# Mutating a minibinder against a stress responsive alpha/beta barrel protein

The target, a stress responsive alpha/beta barrel protein from Actinomycetes: MIVHTLLYKFPESAAKAEVDEFFSAMRKVAMGTGLVHRFDLKPHLALPADQGARGLTAATIVQFSTENLAALQKFSELPEVFDFITDWKARLDFEAAYANHEALDV

The starting 65-residue minibinder: SIELIKKMRREYLKIMRKMFEELKKISGENPEEAEELEKIMEKFRKSFRPVMMYLMRKNGVYFIQ

The predicted pose of the binder on its target:
């Protein structure tokens, strides 16, 4: 099982309702491919310590899983995934970082 | 080349962002013009996607985010 973890940061100009629509659409597209087993999304939990953070703080974490790396690669090649990502990045001008990894031991 | 593909994507995103900003502006004033702009934007998206997907596949480049 491979996990694709994403961290999103939105500009102040991005409306909350439009951000919510983005993540709702993301879940539908990702799960609709038949390649994604889980889709988890959580907001960042703010702390006063964030003011002193040397790194970037994200607004939202998303994790989804695929059976293996080949399935994740196939996911990345789908036209509907291309359209979704490209359209919403143009709409919201978000920044994202990601990692592909094995499921974490917890 | 990977850098050309990245540049093409960045320029496309800039154009589409400006078109979305214009769409928001006119949607409050002229809904018929907004609908026409949406159709033009969709035509542009449909033309750009196959060009980019061809270049990405040929060069082994993919955007997942």
């Amino acid at each position: 099982m491979i996990v694709h973890t994403l961290l999103y940061k939105f500009p102040e100009s991005a409306a909350k309702a439009e951000v919510d629509e983005f993540f709702s659409a993301m879940r539908k597209v990702a799960m609709g491919t038949g390649l994604v087993h889980r889709f988890d999304l959580k907001p960042h939990l703010a702390l006063p310590a964030d003011q002193g953070a040397r790194g970037l703080t994200a607004a939202t974490i998303v994790q989804f899983s695929t059976e293996n790396l080949a399935a994740l690669q196939k996911f990345s090649e789908l036209p509907e995934v291309f359209d979704f990502i490209t359209d919403w990045k143009a709409r919201l001008d978000f920044e994202a970082a990601y990692a592909n990894h094995e499921a974490l031991d917890v | 080349s990977i850098e050309l593909i990245k540049k093409m994507r960045r320029e496309y995103l800039k154009i589409m962002r400006k078109m979305f900003e214009e769409l928001k502006k006119i949607s409050g004033e002229n809904p018929e013009e907004a609908e026409e702009l949406e159709k033009i934007m969709e035509k542009f998206r449909k033309s750009f996607r196959p060009v980019m997907m061809y270049l990405m596949r040929k060069n082994g480049v993919y955007f997942i985010q």

The site lay mainly along the target's largely helical stretch from Leu72 to Asp93, together with strand residues His4, Leu6, Ala96 and Tyr98. All structures and outcomes here were computed, and none was checked by experiment. Each mutant was compared with its parent sequence, the best design up to that point.

## Arg9 to Trp and Lys24 to Asn

Both mutations removed positive charges from the binder's first helix. The starting design had no reliable docking position, so its contacts were unknown. The mutant's predicted affinity roughly equalled that of the parent sequence, which was retained, and its placement remained uncertain.

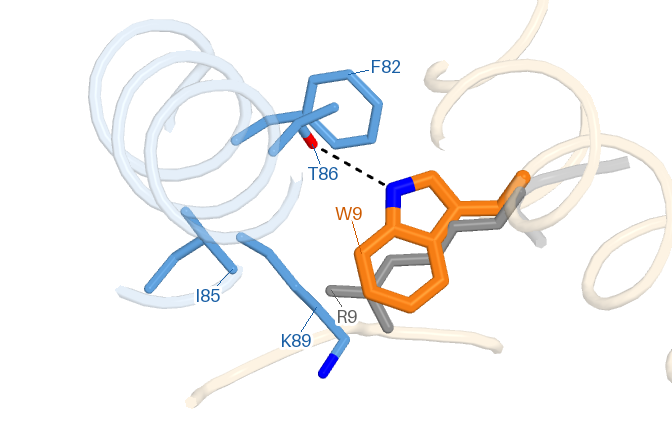
Arg9 to Trp, with the old side chain gray, the new one orange, and target Phe82, Ile85, Thr86 and Lys89 blue. In every panel, a dashed line is a polar contact in that particular model; the discussion ignores those that don't recur across predictions.

## Met53 to Phe

In the binder's second helix, a flexible methionine with no assignable partner became an aromatic residue. The model suggested essentially unchanged binding. No convincing complex emerged, and Met53 stayed.

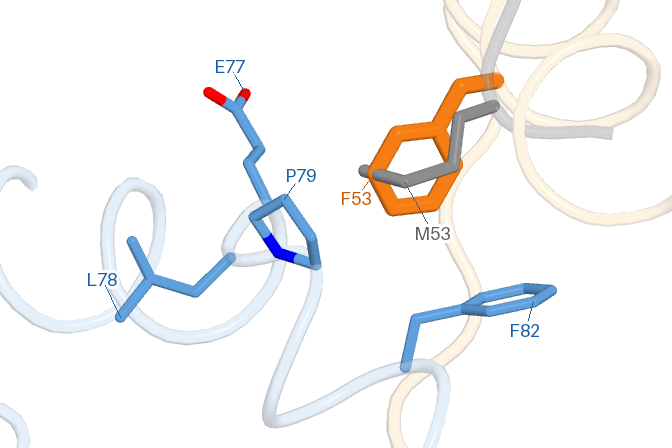
Met53 to Phe, with target Glu77, Leu78, Pro79 and Phe82.

## Leu13 to Glu, Arg17 to Tyr and Phe20 to Asp

These first-helix mutations exchanged two hydrophobic residues for acids and an arginine for tyrosine. Binding was predicted to go down, and they were dropped. Neither design docked reliably, so contacts could not explain why.

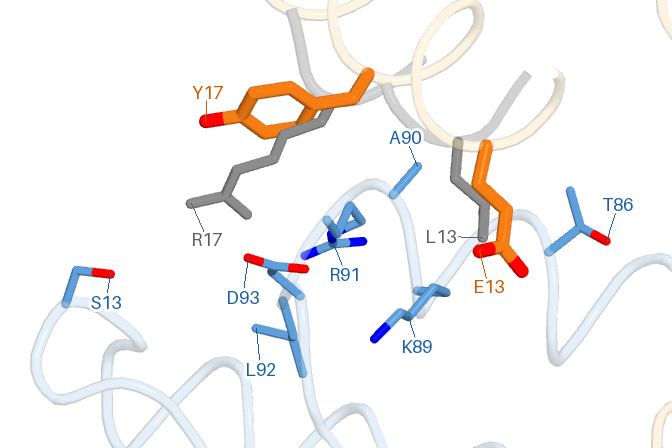
Leu13 to Glu and Arg17 to Tyr, with target residues including Thr86, Lys89, Ala90 and Asp93.

## Tyr12 to Phe and Arg17 to Ile

This mutant removed a hydroxyl and a charge from the same helix. Predicted binding was diminished, again without an interpretable interface, and the parent sequence stood.

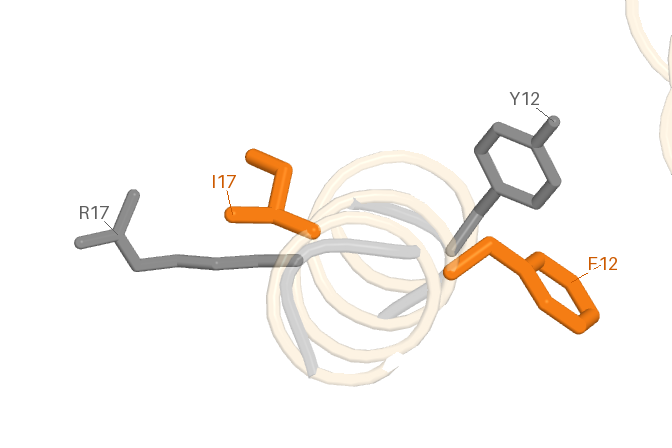
Tyr12 to Phe and Arg17 to Ile, with the old binder superimposed on the new pose.

## Ile64 to Leu and Gln65 to Tyr

These mutations altered the binder's C-terminal tail, which had no defined contacts. According to the prediction, they made the binder far better at holding the target, and both were carried forward.

The binder now docked. Leu64 lay against target His4, Leu72, Phe75, Ser76 and Tyr98, and Tyr65 against target Ala96 and Tyr98. The tail probably supplied an anchor between helix and sheet, although this mutant alone could not apportion the credit.

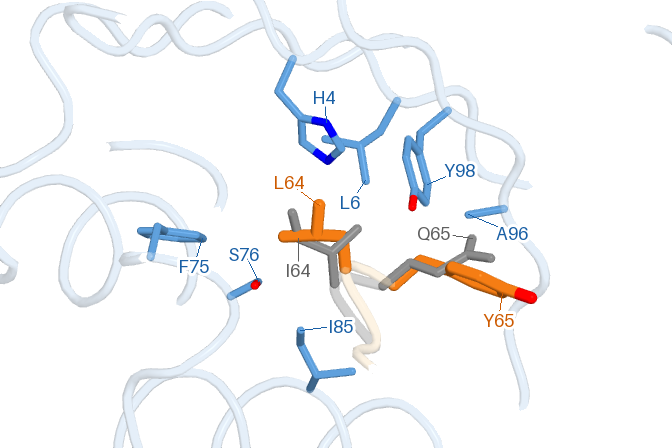
Ile64 to Leu and Gln65 to Tyr, with target residues including His4, Phe75, Ala96 and Tyr98.

## Tyr62 to Gln

Tyr62, also in the binder's tail, rested on target Gln73, Ser76 and Glu77. With glutamine, predicted affinity fell far behind that of the parent sequence, so tyrosine stayed.

Gln62 reached only Ser76, and a new contact between binder Tyr12 and target Thr86 did not compensate. A broad ring probably covered this helical surface better than a flexible amide.

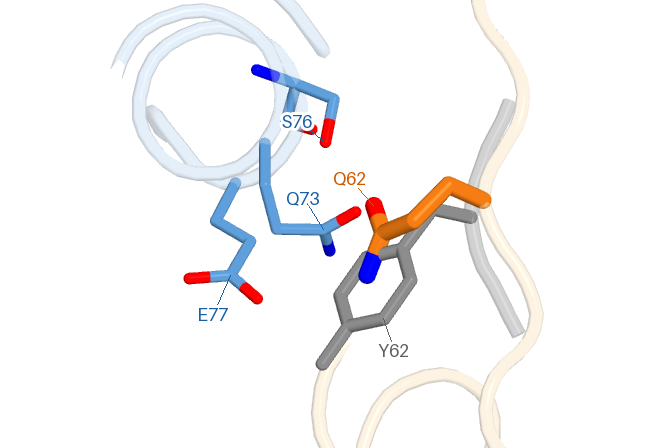
Tyr62 to Gln, with target Gln73, Ser76 and Glu77.

## Leu13 to Ile

Leu13, in the binder's first helix, touched target Thr86, Lys89 and Ala90. The modeled complex suggested that isoleucine tightened binding, and it was adopted.

Ile13 kept the same partners, while binder Tyr12 gained contact with target Thr86. Because the Gln62 mutant had also gained that contact, a subtler improvement in fit may have been responsible.

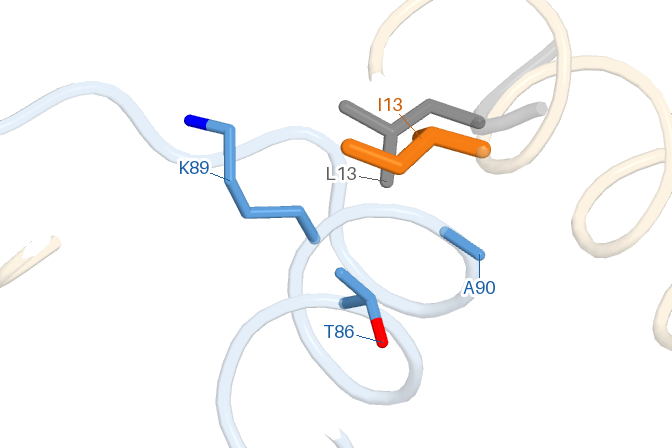
Leu13 to Ile, with target Thr86, Lys89 and Ala90.

## Leu64 to Ile

This mutation restored the binder's original residue where leucine met target His4, Leu72, Phe75, Ser76 and Tyr98. Binding was predicted to drop sharply, and Leu64 was retained.

Ile64 lost Leu72 and Phe75. Leucine branches farther from the backbone, which probably let it reach these hydrophobic residues. The reversion also pointed to Leu64 as an important part of the tail's earlier gain.

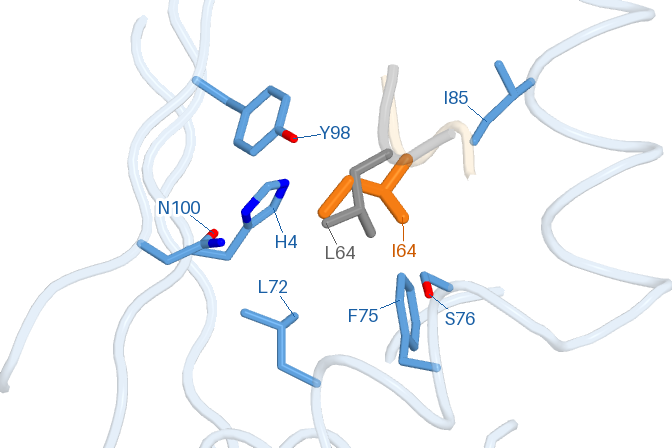
Leu64 to Ile, with target residues including His4, Leu72, Phe75 and Tyr98.

## Arg17 to Phe

Binder Arg17 formed a salt bridge with target Asp93, hydrogen-bonded to the backbone of Lys89 and Ala90, and leaned on Ala90 and Asp93. The mutant's computed binding was greatly diminished, and it was discarded.

Phe17 only touched Asp93, and second-helix contacts with target Pro79, Phe82 and Asp83 were lost, although others formed elsewhere. The likely problem was that a phenyl ring could neither pair with the acid nor donate hydrogen bonds.

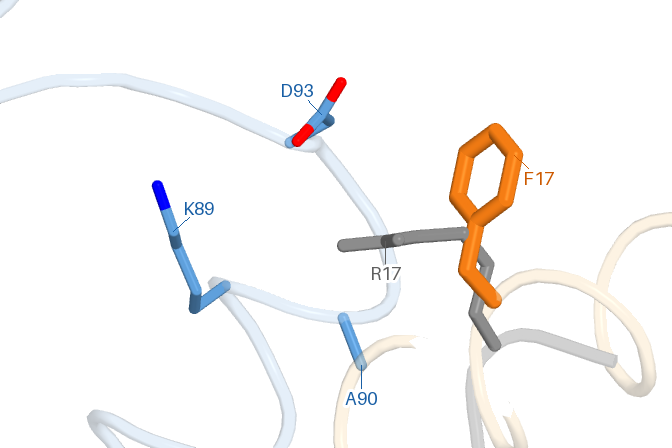
Arg17 to Phe, with target Lys89, Ala90 and Asp93.

## Lys7 to Glu, Glu35 to Lys and Arg57 to Lys

None of these helical binder residues consistently touched the target. According to the prediction, the mutant held on about as well as the parent sequence, which was kept. The replacements also stayed clear of the target, probably explaining why even charge reversals were tolerated.

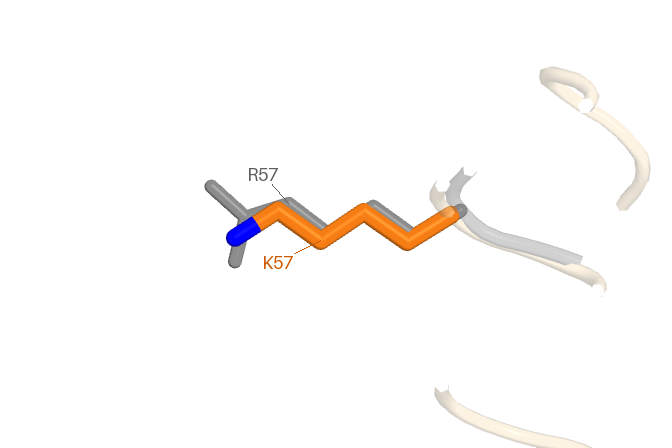
Arg57 to Lys, with no target residue close enough to draw.

## Arg17 to Lys and Phe20 to Glu

Binder Phe20 lay over target Asp87, Ala90 and Arg91, a helical turn from Arg17 and its bonds to Asp93 and the target backbone. The mutant's predicted affinity trailed the parent's by a wide margin, and neither mutation was kept.

Lys17 preserved the salt bridge but lost the backbone hydrogen bonds, while Glu20 merely grazed Arg91. The missing guanidinium, the missing ring or an acid placed near Asp87 could each have contributed.

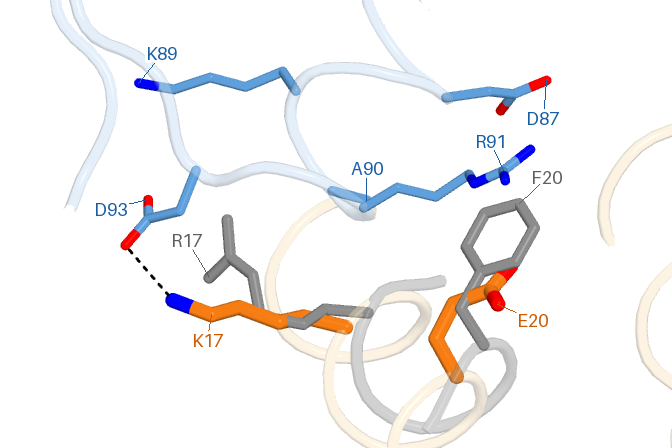
Arg17 to Lys and Phe20 to Glu, with target Asp87, Lys89, Ala90, Arg91 and Asp93.

## Arg9 to Ala

Arg9, early in the binder's first helix, brushed target Ile85, Thr86 and Lys89. The model suggested that alanine loosened binding, so arginine stayed.

Ala9 had no lasting contact. In the tail, Phe63 gained target Phe82, Ile85 and Thr86, while Leu64 lost target Leu72. The long arginine may therefore have helped seat the binder despite its light touch.

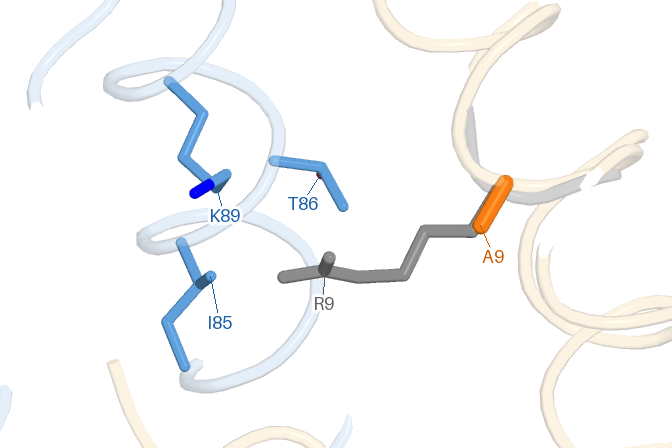
Arg9 to Ala, with target Ile85, Thr86 and Lys89.

## Arg57 to Lys, Tyr62 to Trp and Tyr65 to Ser

Binder Arg57 had no steady partner, Tyr62 touched target Gln73, Ser76 and Glu77, and Tyr65 touched target Ala96 and Tyr98. With all three mutations, binding was predicted to rise, and this became the parent sequence.

Lys57 remained off the interface, Trp62 covered Ser76 and Glu77, and Ser65 kept only Tyr98. The larger ring at 62 may have helped, but no new partner explained the gain and no mutation was isolated.

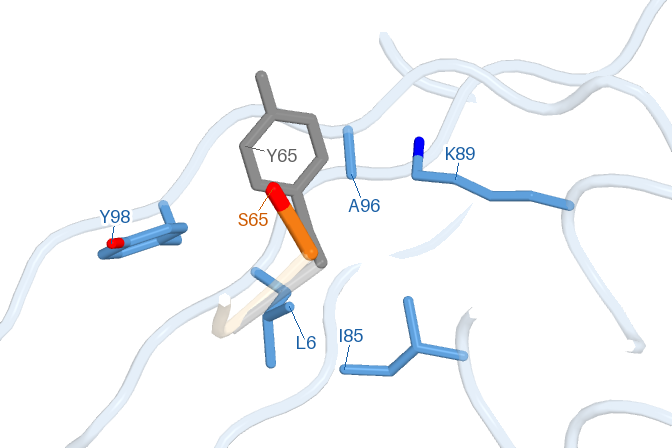
Tyr65 to Ser, with target Leu6, Ile85, Lys89, Ala96 and Tyr98.

## Met16 to Trp and Arg45 to Lys

Binder Met16 skimmed target Asp87 and Ala90. Arg45, on the binder's second helix, lay against target Asp83 and Asp87, forming a salt bridge with the latter. Predicted binding was much diminished in the mutant, which was set aside.

Trp16 hydrogen-bonded to Asp87 and touched Ala90, while Lys45 kept the salt bridge but packed only against Asp83. Binder Lys24 lost its salt bridge to target Glu18, and Met53 lost target Leu78. Either the bulkier or the shorter side chain might have shifted the helices.

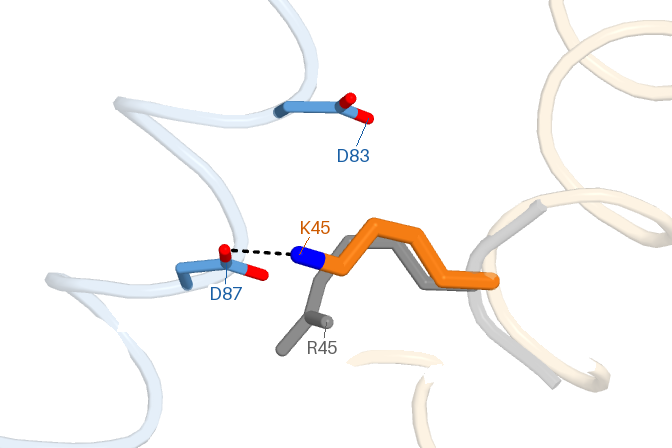
Arg45 to Lys, with target Asp83 and Asp87.

## Leu64 to Pro

Binder Leu64 still sat among target His4, Leu72, Phe75, Ser76 and Tyr98. According to the prediction, proline made the binder worse at holding the target, and it was not adopted.

Pro64 touched only Tyr98. Binder Lys24, Met53 and Trp62 also lost target Glu18, Leu78 and Ser76, respectively. Proline probably lacked leucine's reach and constrained the tail.

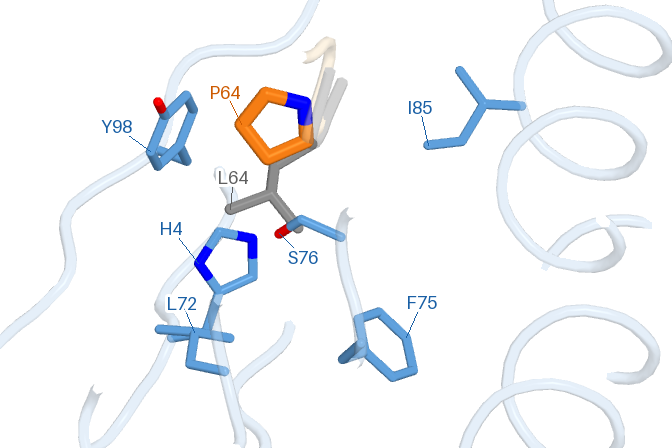
Leu64 to Pro, with target residues including His4, Leu72, Phe75 and Tyr98.

## Arg9 to Ala, Leu64 to Tyr and Ser65 to Phe

In the parent sequence, Arg9 touched target Lys89, Leu64 filled its pocket beside target Leu72 and Phe75, and Ser65 touched target Tyr98. The mutant's computed affinity trailed that of the parent, which was retained.

Ala9 lost contact, and Tyr64 hydrogen-bonded to target Asn100 but missed Leu72. Phe65 made a backbone hydrogen bond to target His4 and entered a hydrophobic region including target Met26, Val81 and Phe84. Meanwhile, binder Arg45, Arg49 and Met53 each lost some packing, so burying the tail may have come at the second helix's expense. Arg9 to Ala, already unfavorable alone, could also have accounted for the loss.

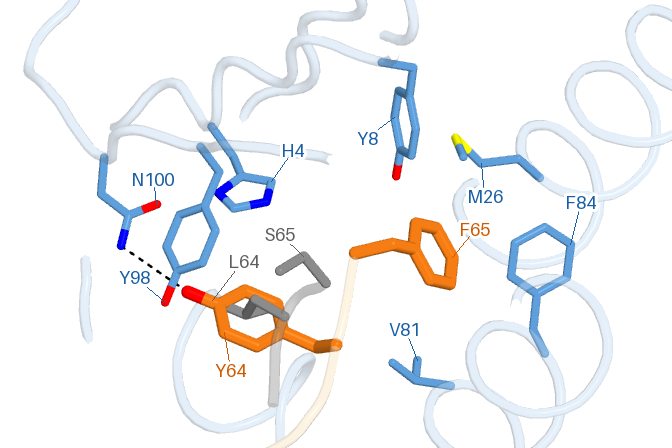
Leu64 to Tyr and Ser65 to Phe, with target residues including His4, Met26, Phe84 and Asn100.

## The resulting design and what the target wants

The best design carried Leu13 to Ile, Arg57 to Lys, Tyr62 to Trp, Ile64 to Leu and Gln65 to Ser. It had a confidently modeled interface and far better predicted binding than the start.

Its sequence: SIELIKKMRREYIKIMRKMFEELKKISGENPEEAEELEKIMEKFRKSFRPVMMYLMKKNGVWFLS

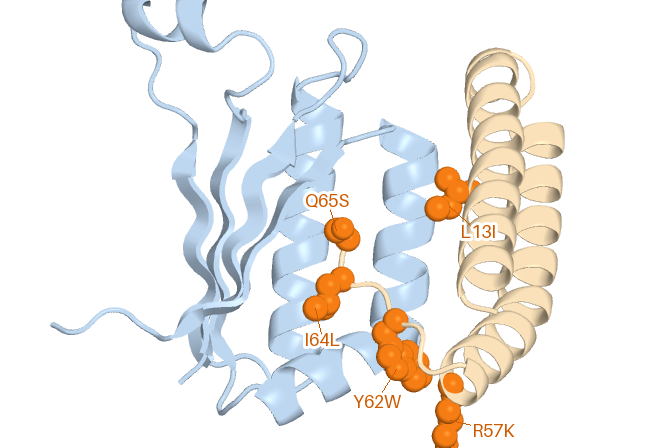
The final complex, with the target pale blue, the binder pale orange and side chains differing from the start as orange spheres.

In the binder's tail, the predictions favored leucine at 64, reaching target Leu72 and Phe75, and an aromatic ring at 62 over target Ser76 and Glu77. Serine sufficed at 65.

On the first helix, they favored isoleucine at 13, arginine at 9, and arginine at 17 to engage target Asp93 and the nearby backbone. The best model also placed binder Phe20 over target Ala90, Arg45 and Arg49 against target Asp87 and Asp83, and Met52, Met53 and Met56 around target Phe82, although their individual contributions were not established.

The predictions argued against isoleucine or proline at 64, glutamine at 62, phenylalanine at 17 and alanine at 9. They also discouraged gaining new contacts at the cost of established ones along the helices.